# Designing a minibinder for ribosomal protein L7/L12

The target is bacterial 50S ribosomal protein L7/L12, possibly just one domain, and the binder has 72 residues.

Target sequence: MENKKTIIAIRDFIVTAEKSIKNAKKLLKDVLEENNLSLDDEINLDTRGLNSYSSADSKIIEGVFTGEEMLGGDGNKYPVPVNYASKSKLVQGDKLKLTIEGSGKMLYKQIAPIERETKVGLITKEKEKYQVLADGKSYNVLTAAITHFKGEVGSNVTIIIPAGKDATFAAIDSIIPTDDEKL

Starting binder: SREEMAIAFYRWLGENGLEDEAPADFNDDEDEYVADFRDNPRLFYRFARALLEAGRGEDALEYYREYRELVQ

The two are predicted to dock like this:
Amino acid sequence: MENKKTIIAIRDFIVTAEKSIKNAKKLLKDVLEENNLSLDDEINLDTRGLNSYSSADSKIIEGVFTGEEMLGGDGNKYPVPVNYASKSKLVQGDKLKLTIEGSGKMLYKQIAPIERETKVGLITKEKEKYQVLADGKSYNVLTAAITHFKGEVGSNVTIIIPAGKDATFAAIDSIIPTDDEKL
Amino acid sequence: SREEMAIAFYRWLGENGLEDEAPADFNDDEDEYVADFRDNPRLFYRFARALLEAGRGEDALEYYREYRELVQ
């Protein structure tokens, strides 16, 4: 009986803490938007244990995909080609390795994909940026992914997001035919 | 540096929606995406010109010289 009361109390503390964190994140997001700042994409990304290495002939940077770029373990942001991200369906939180050879040749490789889940959503557009609304939450998507799939506002799509984590970006998996066409 | 040049070039391509004009090699055997700006001389020339037009002539000249040394 006492163990049951303790378990319930612990759960209630956890629920309260989750609410507080959610409210703090919303407030931070609102303040950043009011000041035209865009640091939210990187707040929940785990860059621990990422390495970088330089030699006379190459530089190797490990990083985390933000949804648009790679945040390196060195704290720098690196470009990720949108065609690579779209075709490889990179998901926010995927670990990448960028090799820059002395020639300037750039090689990208996934080294640790994040656990994924799939959702069905609706393509929307806000402030000239494409998003996908799924389960009451809007996810940013790459414009190049929408273009490659020939998606349009109002289309149903499958998206890929990190499993069990809050995300702000989703990868487009496929366009879903309308229900009328299936029937 | 050459690395800074490569980073700047590919960032510029993304910002200007020009990546489709700069095809890259996706190596399925190595699970690796290869982007070599030396394969895109016309777009690199446009990048250098864009730097000049933005008032970054020193950067444009530095990058052009480094590019020419690479592709000789």
């Amino acid at each position: 009986m006492e163990n049951k009361k303790t378990i319930i109390a612990i759960r209630d503390f956890i629920v309260t803490a989750e609410k507080s964190i959610k409210n703090a994140k919303k407030l931070l997001k609102d303040v950043l938007e009011e000041n035209n700042l865009s640091l939210d994409d990187e707040i929940n990304l785990d860059t621990r244990g990422l390495n970088s290495y330089s030699s006379a002939d190459s530089k190797i940077i490990e990083g985390v995909f933000t949804g648009e770029e790679m945040l390196g373990g060195d704290g720098n942001k690196y470009p990720v080609p949108v065609n690579y991200a779209s075709k490889s369906k990179l998901v926010q939180g995927d670990k990448l390795k960028l090799t820059i050879e002395g020639s300037g040749k750039m090689l990208y490789k996934q080294i640790a994909p994040i656990e994924r889940e799939t959702k069905v959503g609706l393509i929307t557009k806000e402030k000239e940026k494409y998003q996908v609304l799924a389960d009451g939450k809007s996810y940013n998507v790459l414009t190049a992914a929408i273009t490659h799939f020939k998606g349009e506002v109002g289309s149903n799509v499958t998206i890929i997001i990190p499993a069990g984590k809050d995300a702000t970006f989703a990868a487009i998996d496929s366009i879903i035919p309308t229900d009328d066409e299936k029937l | 540096s050459r690395e800074e040049m490569a980073i700047a070039f590919y960032r510029w391509l993304g910002e200007n929606g020009l990546e489709d004009e700069a095809p890259a090699d996706f190596n399925d055997d190595e699970d690796e995406y290869v982007a070599d700006f030396r394969d895109n001389p016309r777009l690199f020339y446009r990048f250098a010109r864009a730097l000049l037009e933005a008032g970054r002539g020193e950067d444009a000249l530095e990058y052009y010289r480094e590019y020419r040394e690479l592709v000789q």

The target's site includes a stretch from K77 to S88 and a pair of strands, joined by a loop, from I100 to K109. All structures and outcomes here are computed from models of the interface, not measured. Each round compares a variant with the working design, the best binder so far.

## Round 1: A35F

What's the likely effect of A35F? Likely a gain in binding, so it enters the working design. Both residues hydrogen-bond through the binder's second strand to the backbone of target M106. Binder Y10 shifts from target M106 to P81, suggesting that the added ring rearranges nearby packing.

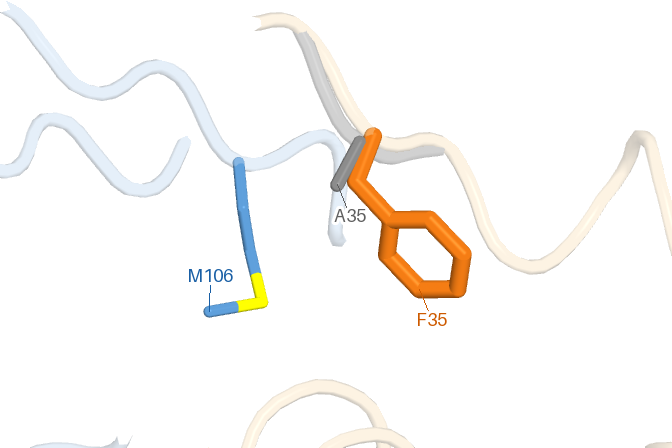
A35F beside target M106, with the old side chain gray, the new one orange and target residues blue. Throughout, dashed lines are the polar contacts of just the one model drawn; some don't hold up in repeat predictions, and the text doesn't count them.

## Round 2: Y10I+Y33W

Is the Y10I+Y33W variant going to bind the target worse? No, it is predicted to bind better, and both substitutions carry forward. In the first helix, I10 trades target P81 for P79 and M106. On the second strand, W33 keeps tyrosine's packing against target P81, Y84 and Y108 and its backbone bond to Y108. Both suit a hydrophobic surface, but their contributions cannot be separated.

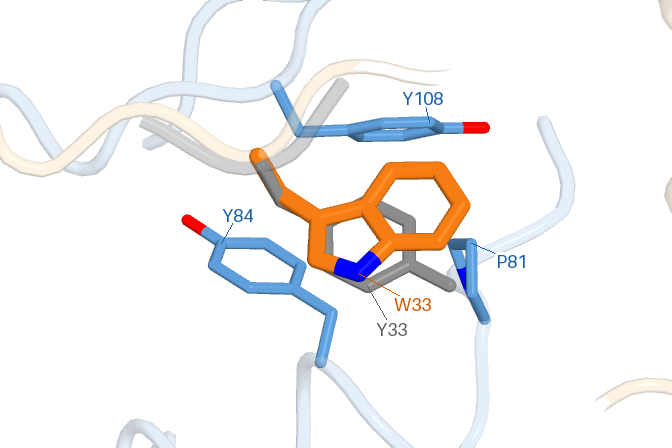
Y33W with target P81, Y84 and Y108.

## Round 3: W33Y+R42A+A48L

Does W33Y+R42A+A48L disrupt association with the target? No, predicted association is about the same, and the working design stands. Y33 keeps tryptophan's partners, while binder positions 42 and 48, in the second helix, make no lasting target contact. Opposing effects could be cancelling.

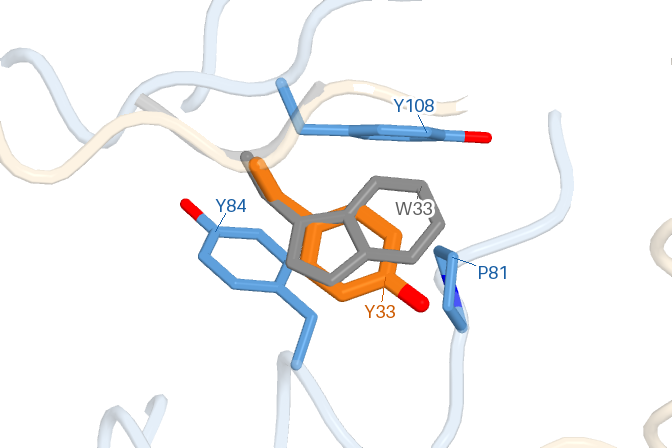
W33Y with target P81, Y84 and Y108.

## Round 4: A48L

Should I prioritize A48L when choosing which binders to make? Yes, predicted binding rises, and it is kept. Neither residue has a steady target contact. Leucine may firm up the binder's own packing, and the first helix adjusts, with binder A6 meeting target G104 and binder I7 exchanging target I100 for M106.

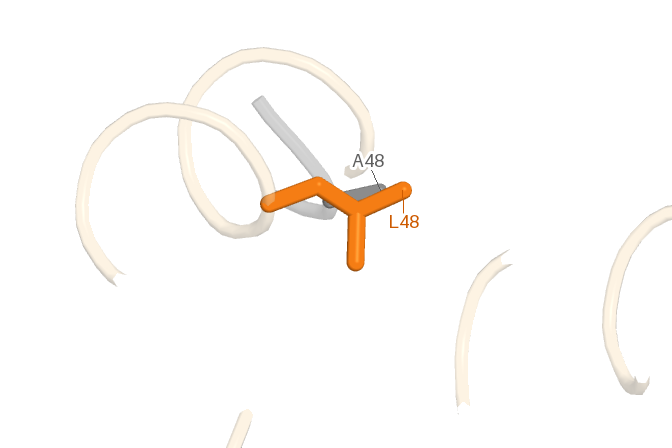
A48L, with no target residue close enough to draw.

## Round 5: P23V

Tighter or looser binding after P23V? Much looser, by prediction, so proline stays. This binder loop residue rests against target N83, whereas the valine variant cannot be placed reliably on the target. A β-branched side chain may suit the loop poorly, though that is only an inference.

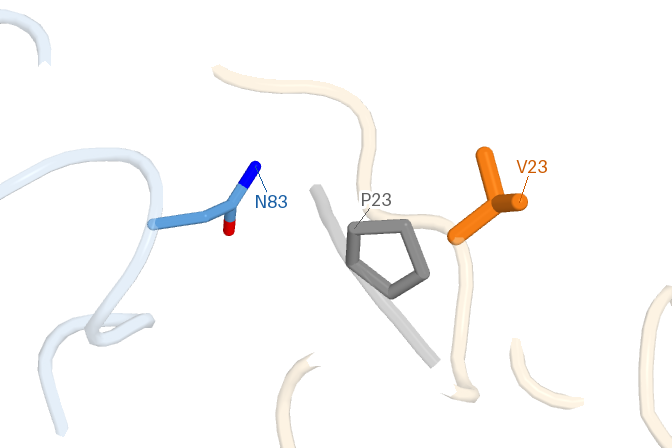
P23V near target N83, with the variant laid onto the earlier design's pose.

## Round 6: S1G+I10Y

What verdict would you give S1G+I10Y? Favourable: modelled binding goes up, and both are adopted. The binder's first residue stays clear of the target. Where I10 touches target P79, Y10 also covers P81 and hydrogen-bonds to the V82 backbone. Aromatic rings pack well against prolines, making tyrosine a plausible, though unisolated, contributor.

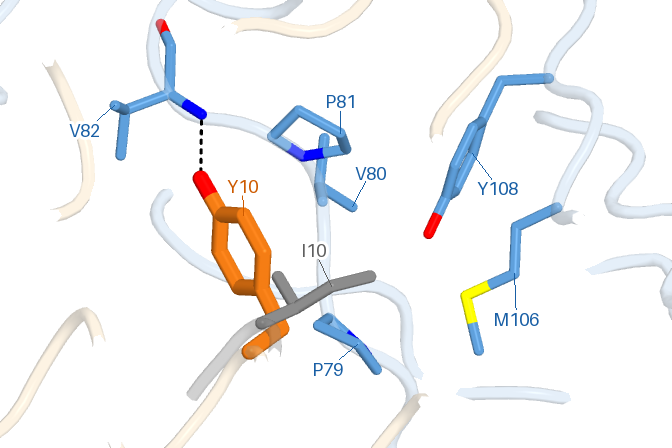
I10Y with target P79, V80, P81, V82, M106 and Y108.

## Round 7: R42A

What's the likely effect of R42A? Likely a large loss in binding, so arginine stays. Neither residue contacts the target steadily, yet binder E3 loses its salt bridge to target K59, and binder Y10 its bond to target V82. Arginine may support the binder's shape, a role that round 3's other substitutions could have masked.

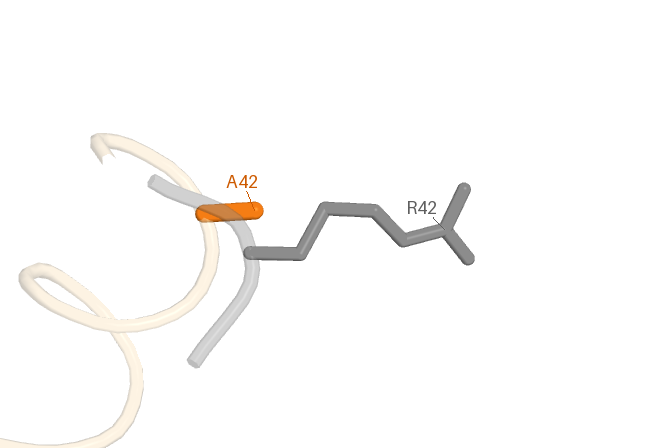
R42A, with no target residue close enough to draw.

## Round 8: E19A+W33Y

Is E19A+W33Y going to bind worse? Yes, far worse in the model, and both are dropped. In the binder's loop, A19 only grazes target V82, against which glutamate packs. Y33 retains target Y84 and the Y108 backbone bond, but loses tryptophan's contact with K87 and hydrogen bond to S88. Either shorter reach could matter.

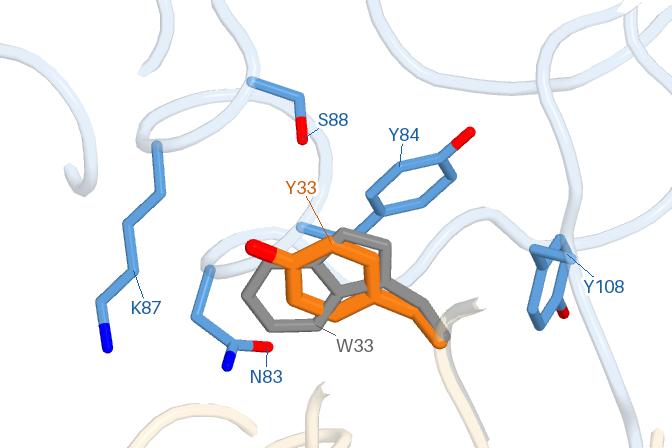
W33Y with target N83, Y84, K87, S88 and Y108.

## Round 9: G14K

Does G14K disrupt association with the target? Yes, predicted association weakens, and the working design stands. Unlike glycine, this first-helix lysine reaches target P79 and bonds to the backbones of E68 and V80. However, binder Y10 loses its bond to target V82 and binder A24 leaves target P81, so new contacts may be displacing more useful ones.

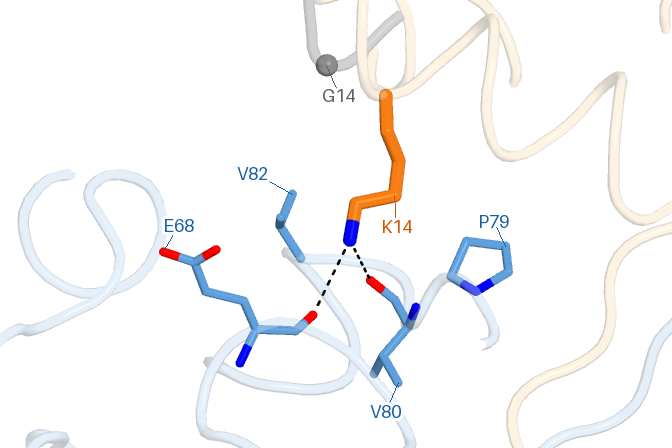
G14K with target E68, P79, V80 and V82.

## Round 10: A24H+R38Q

Should I prioritize A24H+R38Q? No, predicted binding falls sharply, so set it aside. Both sit in binder loops. A24 packs against target P81 and bonds through its backbone to N83, but histidine does neither, perhaps for lack of room. Q38 gains a bond to the backbone of target S103, which arginine only brushes.

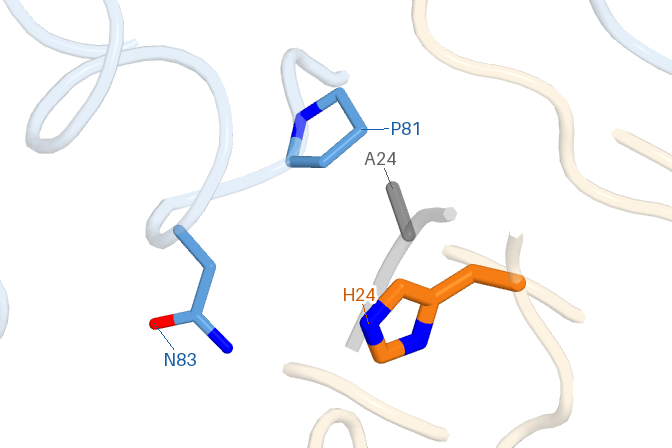
A24H with target P81 and N83.

## Round 11: E3D+E30D+F37W

Tighter or looser after E3D+E30D+F37W? Much looser in the model, and none is kept. First-helix D3 preserves glutamate's contacts with target K59 and I100. In the binder's loops, D30 loses a backbone bond to target K109, while W37 stays on target G104 and adds a bond to the S103 backbone. Binder Y10 and A24 also lose hydrogen bonds, but no single cause can be assigned.

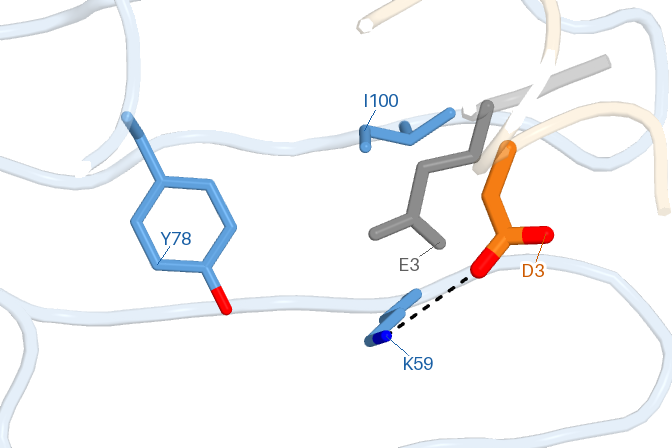
E3D with target K59, Y78 and I100.

## Round 12: A6S+E30D+L70D

What verdict would you give A6S+E30D+L70D? Strongly unfavourable for predicted binding, so it is discarded. First-helix S6 adds a bond to target G104 and contact with M106, and D30 this time retains the bond to target K109. Third-helix D70 loses leucine's packing against target S103. Polar groups replacing nonpolar ones may be costly here.

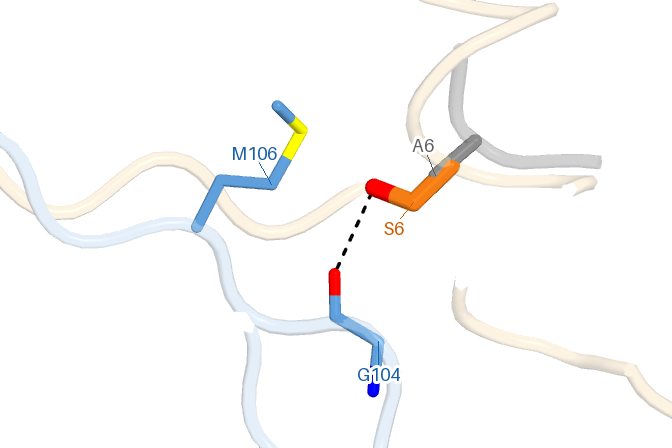
A6S with target G104 and M106.

## Round 13: L70F

What's the likely effect of L70F? Likely a loss in binding, so leucine stays. Both side chains rest against target S103, and the contacts do not explain the decline. The rigid ring may fit less comfortably.

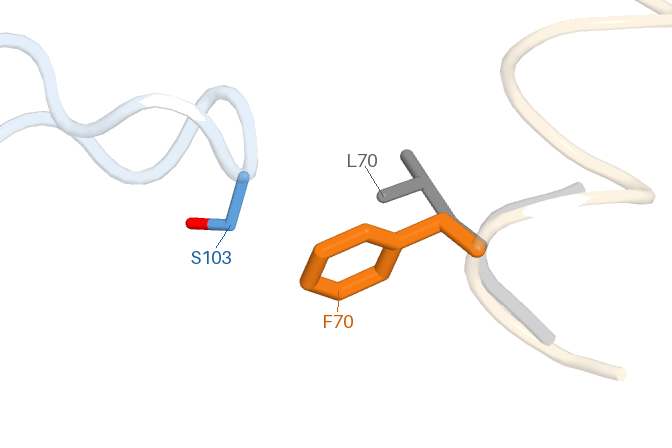
L70F beside target S103.

## Round 14: R2M+G14K+F26Y

Is R2M+G14K+F26Y going to bind worse? No, it is expected to bind better and becomes the working design. First-helix M2 skims target G102 to G104, where arginine packs against S103. First-strand position 26 stays out of contact. K14 now only brushes target E68 and E69, and the contacts lost in round 9 by binder Y10 and A24 survive. Lysine's effect seems to depend on context, and no substitution earns sole credit.

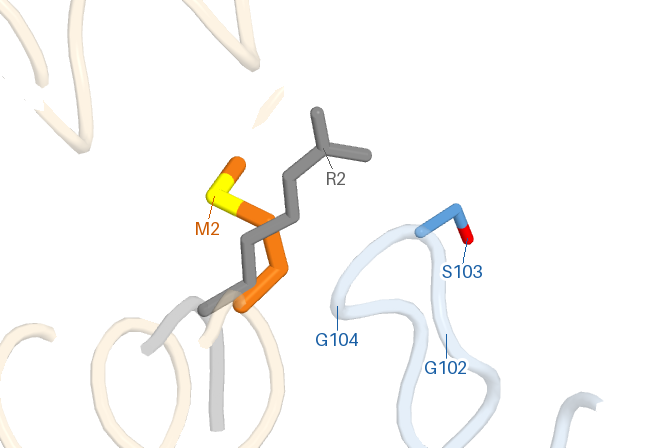
R2M with target G102, S103 and G104.

## Round 15: E3D+P23R

Does E3D+P23R disrupt association? No, modelled association is essentially unaffected, and neither is adopted. D3 keeps glutamate's contact with target I100. R23 packs against target N83 more fully than proline, but brings positive charge near target K87, possibly offsetting any benefit.

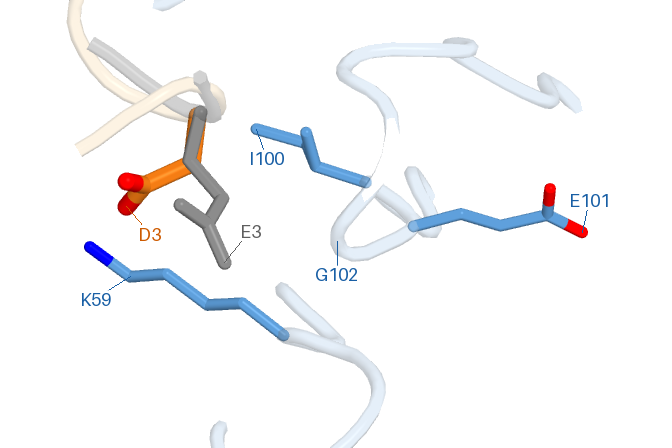
E3D with target K59, I100, E101 and G102.

## Round 16: M2L+P23A

Should I prioritize M2L+P23A? There is no particular reason, as predicted binding is about unchanged, and the working design stands. L2 settles against target S103, which methionine skims, while A23 grazes target N83 as proline does. Position 23 therefore appears not to require proline.

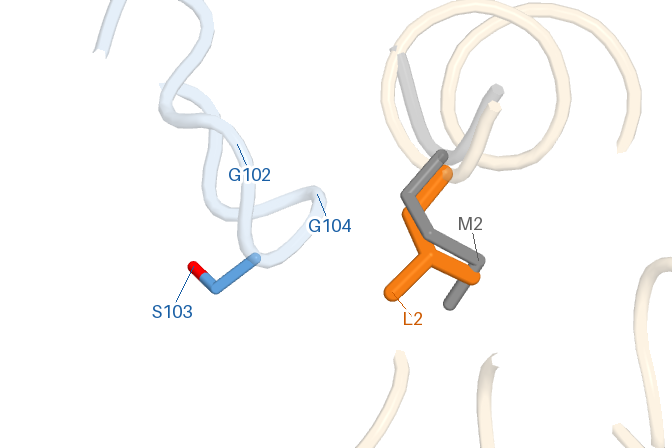
M2L with target G102, S103 and G104.

## Round 17: I7V+E30K

Tighter or looser after I7V+E30K? Neither, really, in the model, so nothing carries forward. The smaller first-helix V7 keeps target P79 but loses Y78 and I100. K30 retains the bond to target K109, plausibly because a backbone bond can survive charge reversal, and binder D31 adds another.

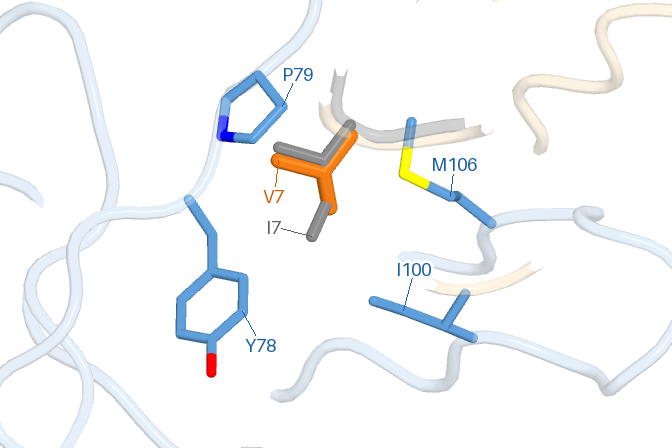
I7V with target Y78, P79, I100 and M106.

## Round 18: E19P+P23W+V34Y

What verdict would you give E19P+P23W+V34Y? Strongly unfavourable: computed binding drops steeply, and none is kept. P19 loses glutamate's contact with target V82, W23 extends over target V82 and N83, and second-strand Y34 keeps valine's partners, target K105 and L107. Proline's constraint or the added bulk could distort the fit.

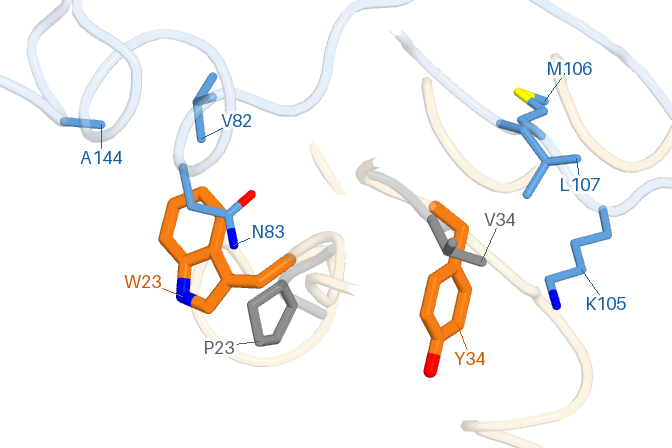
V34Y and P23W with target V82, N83, K105, M106, L107 and A144.

## The resulting binder

The best design comes from round 14 and carries S1G+R2M+G14K+F26Y+Y33W+A35F+A48L. It is predicted to bind far better than the start, with a confidently modelled interface.

Final binder: GMEEMAIAFYRWLKENGLEDEAPADYNDDEDEWVFDFRDNPRLFYRFLRALLEAGRGEDALEYYREYRELVQ

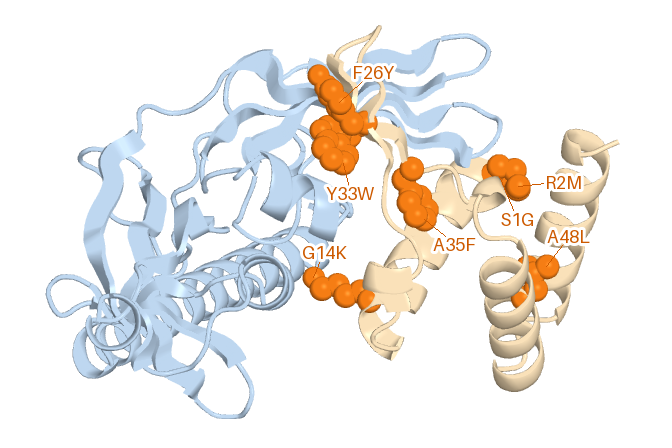
The final complex, with the target pale blue, the binder pale orange and side chains that differ from the start as orange spheres.

## What this target wants

The predictions favor a binder strand paired with the backbone of target M106 and Y108. Binder F35 supplies a ring against target M106, and binder W33 reaches target Y84, K87 and S88. Alongside, binder A6 and I7 offer nonpolar packing, while binder Y10 covers target P79 and P81 and bonds to V82.

The models also favor keeping the binder's E19 against target V82, its small A24 against target P81 and its L70 against target S103. Away from the interface, they prefer leucine at binder position 48 and arginine at 42.

Predicted binding suffers with P23V, R42A, L70F or G14K alone. Replacing binder E19 or enlarging A24 also looks risky, though both are tested only in combinations. Extra hydrogen bonds are no guarantee of a predicted gain, especially when existing contacts around target P81 to N83 are lost.